# Shaping a minibinder against the streptococcal toxin MazF

The target is the toxin MazF from Streptococcus: MNDIEVYSVLVSCINYADGTGSKIRPAVVVKFNNEVIRTYRLTTKYENKSDYIKSQYLEVIDWAKANLKRRSWIDTIQYYDLENKGFNIKIIGKLSDRDIERLKDFLKGRGL

The starting design is a minibinder of 64 residues: QTLEELERELAEGIEEKRKLIKKNPSFSDQPIVILSKFFKKAKTLEEKKKVIDSFREKLEELQQ

Structure prediction before any mutation:
Amino acid sequence: MNDIEVYSVLVSCINYADGTGSKIRPAVVVKFNNEVIRTYRLTTKYENKSDYIKSQYLEVIDWAKANLKRRSWIDTIQYYDLENKGFNIKIIGKLSDRDIERLKDFLKGRGL
Amino acid sequence: QTLEELERELAEGIEEKRKLIKKNPSFSDQPIVILSKFFKKAKTLEEKKKVIDSFREKLEELQQ
């Protein structure tokens, strides 16, 4: 399971900082090396968000091709770095070509 | 809630995020850059508060 690519879709198990549990989070890989995987998280919660939040979310148009279960948005507000060790990470798919181009354009337009 | 109170909350949230960036310089400051823009653009106090509240919610996520 080392077929990571930029724009892969992965799931990870992330522990809450207060030690009360863990959460499984889908995310998009935007950069990686042998030690670190930089990701933007994916979410299905969009409709009730402020315009401030929505302006920083990018819809995944081809979510089914990316092996996601429903309409999803890329949350580009903050990236999260994960260790590239594979213990809590599973690659489940990759963004479609058009969603890759849309993400690249979205990030460039925001100086990211 | 008054506009003055919301402006104070805005400033507090920005300062809180800047402290987090000092501790972890890899965190992006882009959300701060556009926050004031969306706060000013919001037409009602309720909309302005929603902008602040959503920014604070994201700050809490960074600490998880």
């Amino acid at each position: 399971m080392n077929d990571i690519e930029v724009y892969s879709v992965l799931v990870s198990c992330i522990n809450y900082a207060d030690g009360t549990g863990s959460k499984i989070r889908p995310a998009v890989v935007v950069k990686f090396n042998n030690e670190v995987i930089r990701t933007y998280r994916l979410t299905t919660k969009y409709e009730n968000k402020s315009d401030y939040i929505k302006s920083q979310y990018l819809e995944v148009i081809d979510w089914a091709k990316a092996n996601l279960k429903r309409r999803s948005w890329i949350d580009t507000i903050q990236y999260y770095d994960l260790e590239n060790k594979g213990f809590n990470i599973k690659i489940i798919g990759k963004l479609s070509d058009r969603d890759i181009e849309r993400l690249k354009d979205f990030l460039k337009g925001r100086g990211l | 809630q008054t506009l003055e109170e919301l402006e104070r909350e805005l400033a507090e949230g920005i300062e809180e995020k800047r402290k987090l960036i000092k501790k972890n310089p890899s965190f992006s400051d882009q959300p701060i850059v556009i926050l004031s823009k969306f706060f000013k653009k919001a037409k009602t106090l309720e909309e302005k508060k929603k902008v602040i509240d959503s920014f604070r919610e994201k700050l809490e996520e960074l600490q998880q």

At the site, a target helix presents Y52, I53, S55 and Q56, while a nearby strand and loop supply the acidic D75, followed by I77, Q78 and Y79. The binder meets this surface with its second and third helices and the loop leading into helix 2.

Nothing here is measured in an assay: the structures and all effects on binding are a model's predictions. Each variant is compared with its parent, the best design up to that point.

## 1. What happens when V51K and E61D go into the binder together?

The variant ranks far worse. In the parent's helix 3, V51 rests against target Y52, and E61 lies near the like charge of target D75. The model cannot place the variant reliably. Lysine may put a charge into a greasy contact, and aspartate keeps the acid while shortening its reach, but the two effects cannot be separated.

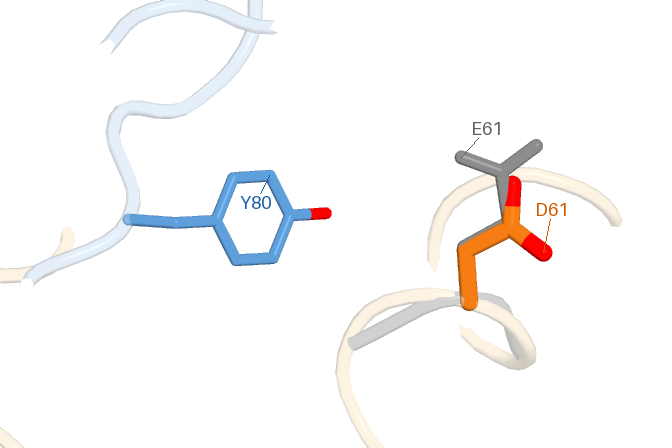
E61D near target Y80, with the variant laid onto the parent's pose; old side chains are gray, new ones orange and target residues blue. Dashes in these pictures mark polar contacts in a single prediction; some don't hold up in repeat predictions, and the text doesn't count them.

## 2. How does V51A fare?

It ranks about level with the parent, which is kept. Alanine only grazes target Y52, where valine packed against the ring. That packing therefore seems to contribute little in this design.

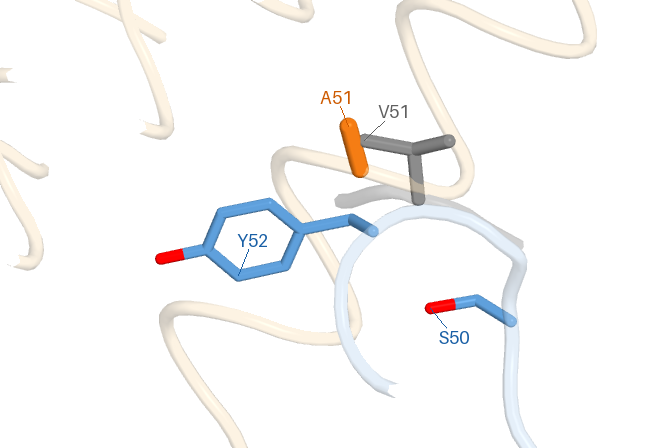
V51A beside target S50 and Y52.

## 3. What do K17L and I34W do as a pair?

Together they rank worse. Binder K17, in helix 1, brushes target Q78, while leucine finds no lasting partner. In helix 2, W34 keeps isoleucine's contacts with target Y52 and Q56 and also reaches R110, but binder Q30 loses target L112. The bulky indole may disturb nearby packing, although K17L could also be responsible.

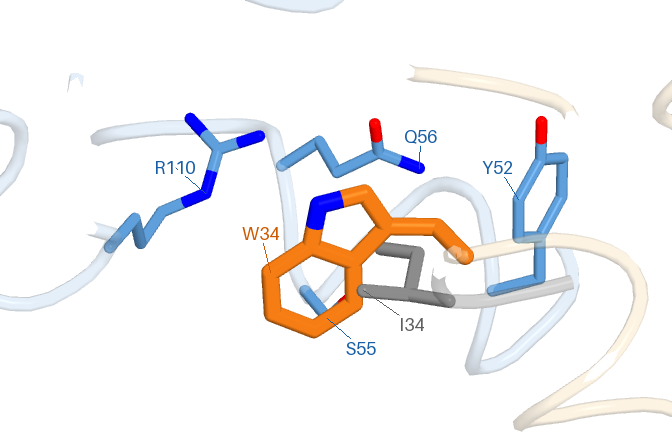
I34W among target Y52, S55, Q56 and R110.

## 4. Where do F27H and K50L leave the design?

They leave it ranking far worse. The parent lays its loop residue F27 against target Q78, and K50 of helix 3 against target S50. The variant has no dependable bound arrangement to inspect. A smaller, more polar ring could weaken the first contact, and leucine may suit the polar surroundings of the second poorly.

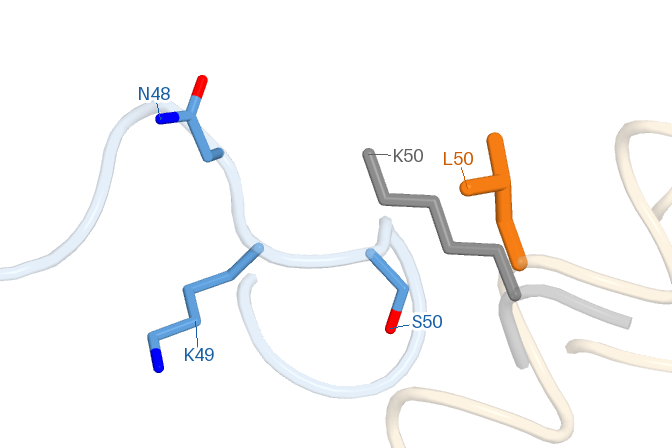
K50L near target N48, K49 and S50, with the variant laid onto the parent's pose.

## 5. What about L35Q with F38L?

This pair ranks far worse. Both helix 2 residues originally touch target Y52, and F38 also covers target D51 and S55. With a polar amide at 35 and no ring at 38, the binder's placement becomes uncertain. A thinner hydrophobic cover for the tyrosine is a plausible cause, with neither mutation singled out.

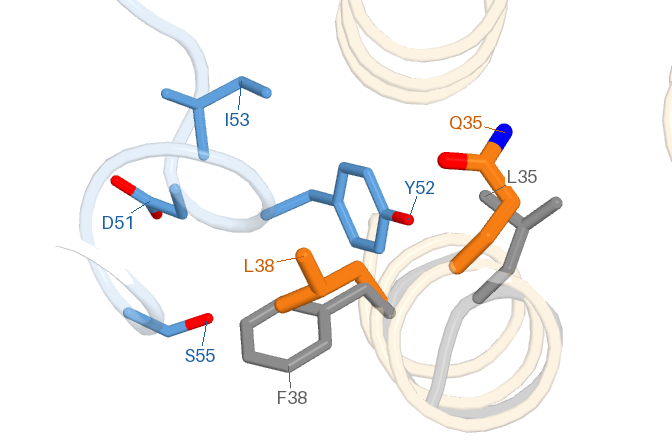
F38L and L35Q by target D51, Y52, I53 and S55, with the variant laid onto the parent's pose.

## 6. How does the binder respond to I21Q and S26F?

It ranks worse. I21 in helix 1 has no steady partner on the target, while the loop residue S26 makes a backbone hydrogen bond to target Y79. The variant's contacts are too uncertain to read. Phenylalanine might crowd the loop or alter its shape, but the pairing leaves the cause open.

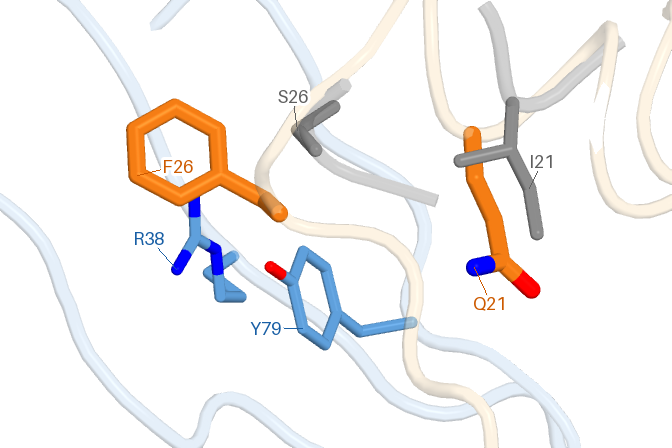
S26F and I21Q with target R38 and Y79.

## 7. What does V51L change?

The ranking is essentially unchanged, so the parent stays. Leucine sits against target Y52 as valine does, and binder S26 picks up a hydrogen bond to target Y79. An added contact need not bring a better rank.

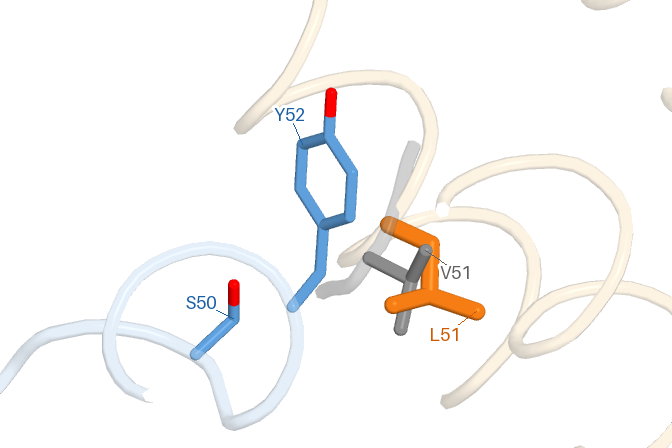
V51L next to target S50 and Y52.

## 8. What follows from F38A alone?

The design ranks far worse. Alanine removes the ring that lies across target D51, Y52 and S55, and the model no longer settles on a way to dock the binder. As a single mutation, this ties the loss to position 38, whose broad aromatic face probably anchors helix 2.

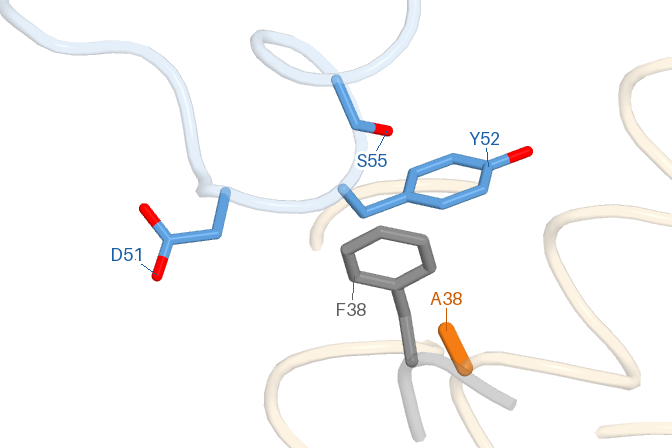
F38A facing target D51, Y52 and S55.

## 9. And F55N?

The variant ranks worse. F55 reaches target Y52 from helix 3, and with asparagine there the predicted complex is unreliable. A small polar amide is presumably a poor substitute for one ring packing against another.

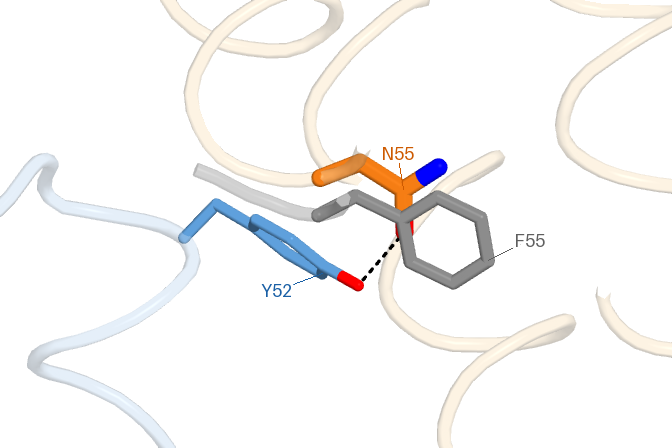
F55N opposite target Y52.

## 10. How do P31N and F38W compare with the parent?

They rank about the same and are not carried forward. In helix 2, N31 keeps proline's packing against target I77 but lacks its backbone hydrogen bond to Y52. W38 covers target D51, Y52 and S55 as phenylalanine does, and binder S54 now touches Y52 too. Another aromatic residue seems acceptable at 38, unless the mutations offset each other.

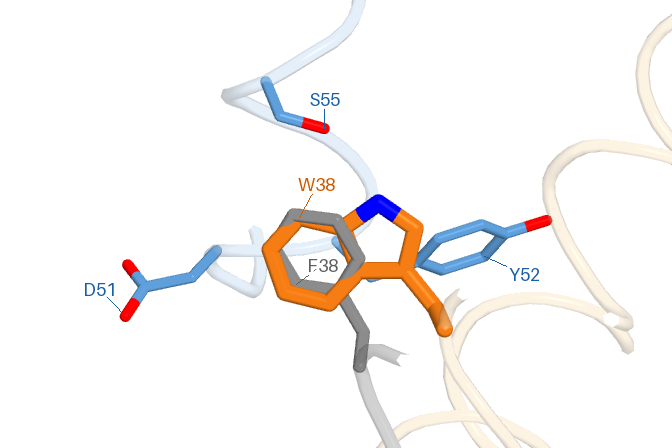
F38W against target D51, Y52 and S55.

## 11. What is the effect of I21K?

This variant ranks far better and becomes the parent. Neither isoleucine nor lysine at this helix 1 position holds a steady target contact, so the effect appears indirect. In the binder's loop, S26 gains a backbone-to-backbone hydrogen bond with target D81, F27 meets target Y80, and S28 hydrogen bonds to target Q78. Binder I34 meanwhile leaves target Q56.

Lysine favors solvent more than isoleucine does, and may let the loop settle differently along the target, though the contacts do not show how.

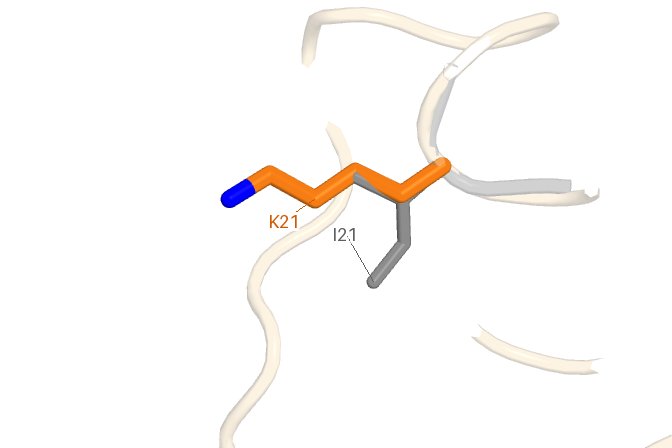
I21K, with the old binder laid onto the new pose and no target residue near enough to draw.

## 12. What does K58L do?

It ranks far worse. From helix 3, K58 forms a salt bridge with target D75, hydrogen bonds to Y57 and lies against I77. Leucine retains only the I77 contact, and the binder's loop loses backbone pairing with target Y79 and D81. Lysine seems suited here because it offers both a hydrocarbon stem for packing and a charged tip for polar partners.

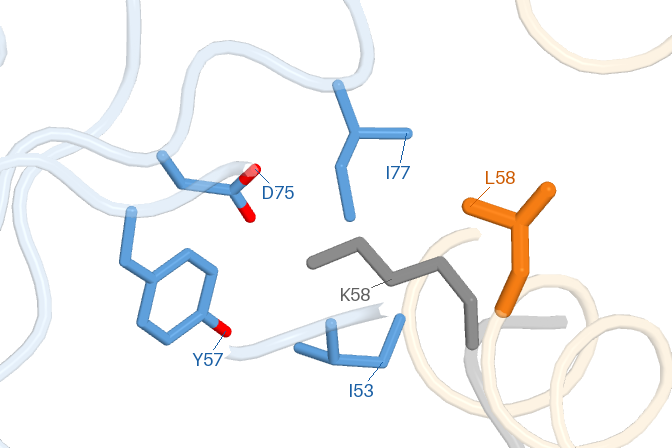
K58L among target I53, Y57, D75 and I77.

## 13. Where does V51M land?

It ranks far worse than the parent. Valine touches target Y52, whereas the methionine variant yields no trustworthy pose. Alanine and leucine were tolerated, so the contacts offer no simple explanation. Methionine's longer chain may fit badly, or the parent carrying K21 may be less forgiving here than the starting design.

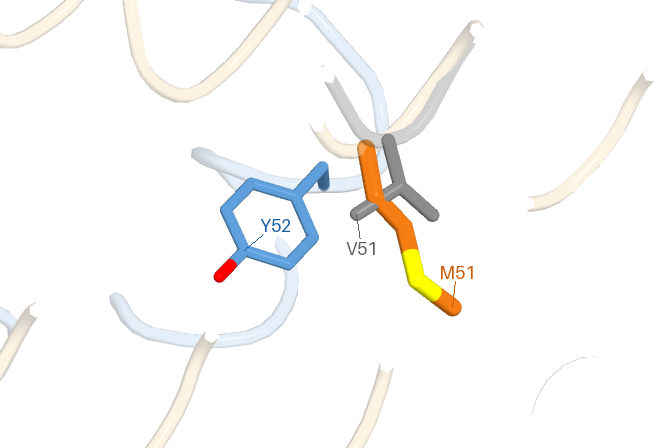
V51M beside target Y52.

## 14. What comes of P31G?

The result ranks far worse. In this parent, proline packs against target I77 and Q78; glycine instead makes a backbone hydrogen bond to Y52. Binder I34, L35 and F38 gain contacts with target Q56, Y52 and D51, respectively, while binder K17, S26 and F27 lose theirs with Q78, D81 and Y80. Flexible and lacking a side chain, glycine may let the binder slip toward the target helix at the loop's expense.

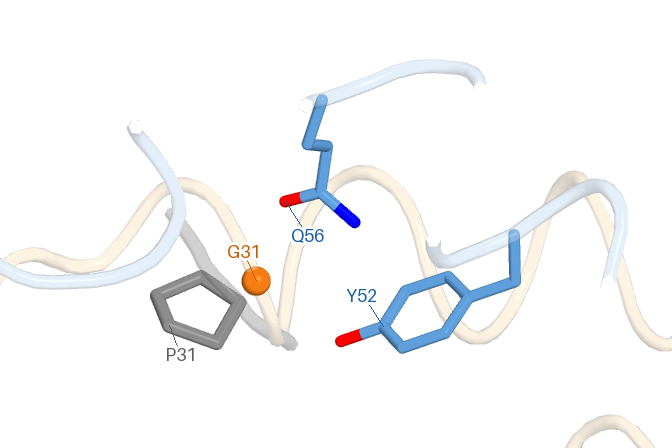
P31G near target Y52 and Q56, with the old binder laid onto the new pose.

## 15. What if E57R and E61K are combined?

The double charge reversal ranks far worse. In the parent's helix 3, E57 leans on target I53, and E61, although near target D75, forms a salt bridge with target K49. No convincing complex emerges for the variant. The new positive charges may repel K49, but neither mutation can be blamed alone.

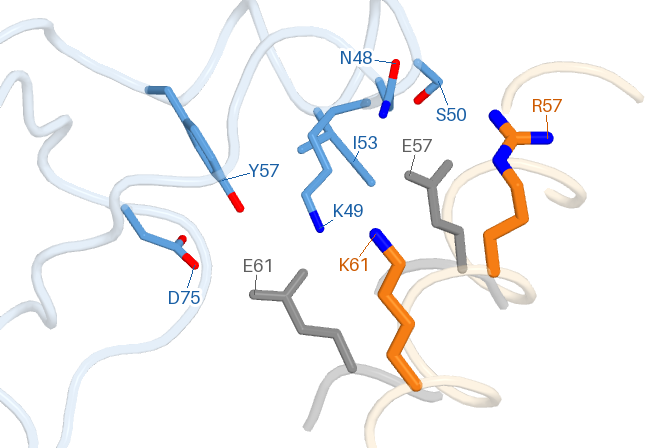
E61K and E57R with target N48, K49, S50, I53, Y57 and D75, the variant laid onto the parent's pose.

## 16. How does E57A fare by itself?

It too ranks far worse. Alanine gives up glutamate's packing against target I53 and finds no steady replacement. Binder I34 regains target Q56, but the loop's backbone bonds to target Y79 and D81 disappear, as with K58L. Helix 3 contacts may thus help hold the loop in register.

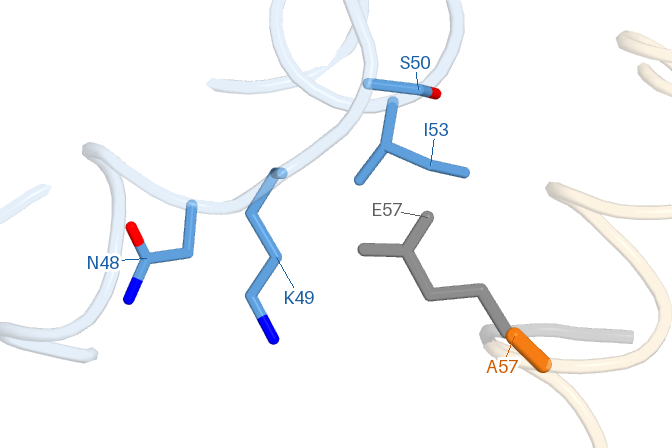
E57A near target N48, K49, S50 and I53.

## 17. What do P31S and F38Y do together?

The variant ranks better, and both mutations pass into the new parent. S31 keeps proline's packing on target I77, drops Q78, and adds a backbone-to-backbone hydrogen bond with I77. Where F38 touched target Y52 and Q56, Y38 stays on Y52 and hydrogen bonds to S55 and R110.

Binder Q30 and F55 gain packing against target Q78 and Y52, respectively, while binder S28 and L62 lose contacts with Q78. Tyrosine plausibly suits an aromatic patch with a polar rim, but the credit belongs to the pair.

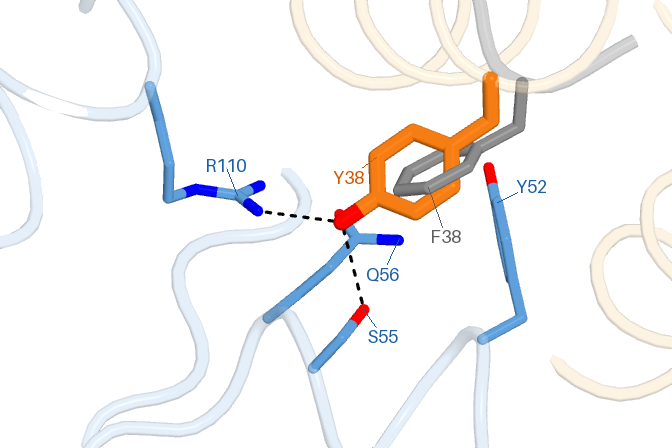
F38Y among target Y52, S55, Q56 and R110.

## 18. What happens with I34M?

It ranks better and is kept. Isoleucine in this parent rests on target I77, whereas methionine only skims target Y52, Q56, R110 and L112. Elsewhere, binder Y38 adds packing against target Q56, and binder S28 and Q64 gain backbone hydrogen bonds to target Q78 and K23, respectively. Methionine's light contacts explain little, but its flexible, unbranched chain may let its neighbors seat more closely.

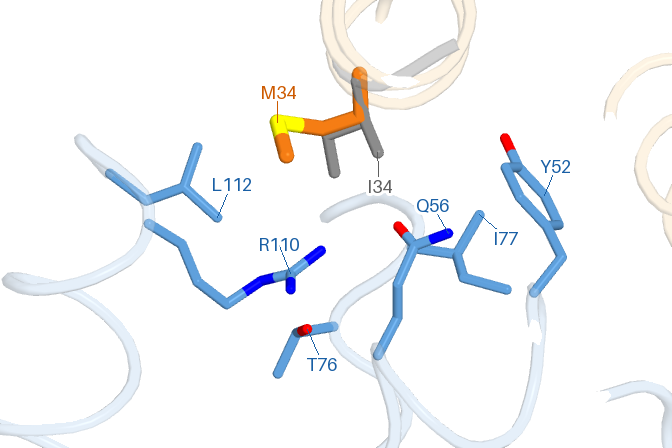
I34M surrounded by target Y52, Q56, T76, I77, R110 and L112.

## What does this target want from a binder?

The best design overall carries I21K, P31S, I34M and F38Y: QTLEELERELAEGIEEKRKLKKKNPSFSDQSIVMLSKYFKKAKTLEEKKKVIDSFREKLEELQQ

It ranks far better than the starting design, and its interface is predicted with confidence.

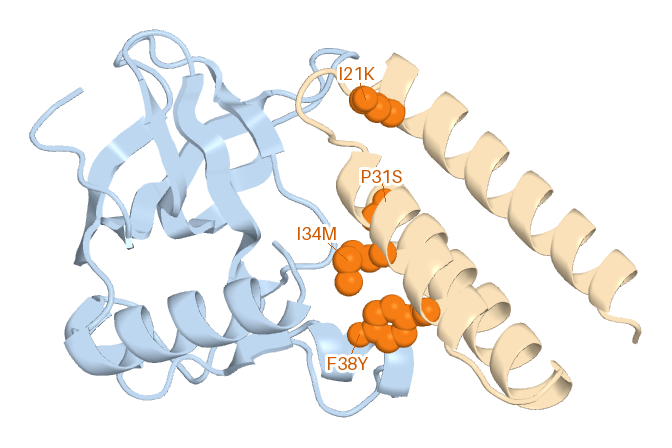
The final complex, with the target pale blue, the binder pale orange and side chains that differ from the start as orange spheres.

The predictions favor aromatic cover for target Y52, supplied by binder positions 38 and 55. Tyrosine at 38 also reaches the polar target residues S55 and R110. On helix 3, they favor lysine at 58 for target D75 and Y57, and glutamate at 57 against target I53. Glutamate at 61 pairs with target K49, though it is never varied alone.

They also favor a binder loop, S26 to S28, hydrogen bonded along target Q78 to D81, with binder Q30 against target Y40 and a compact side chain at 31 on target I77. Lysine at 21 and methionine at 34 appear to support the fit indirectly.

The predictions argue against removing the rings at 38 or 55, losing the charge at 58, trimming 57 to alanine, and placing glycine at 31 or methionine at 51. Extra contacts on the target helix are not expected to make up for losing the loop's backbone pairing.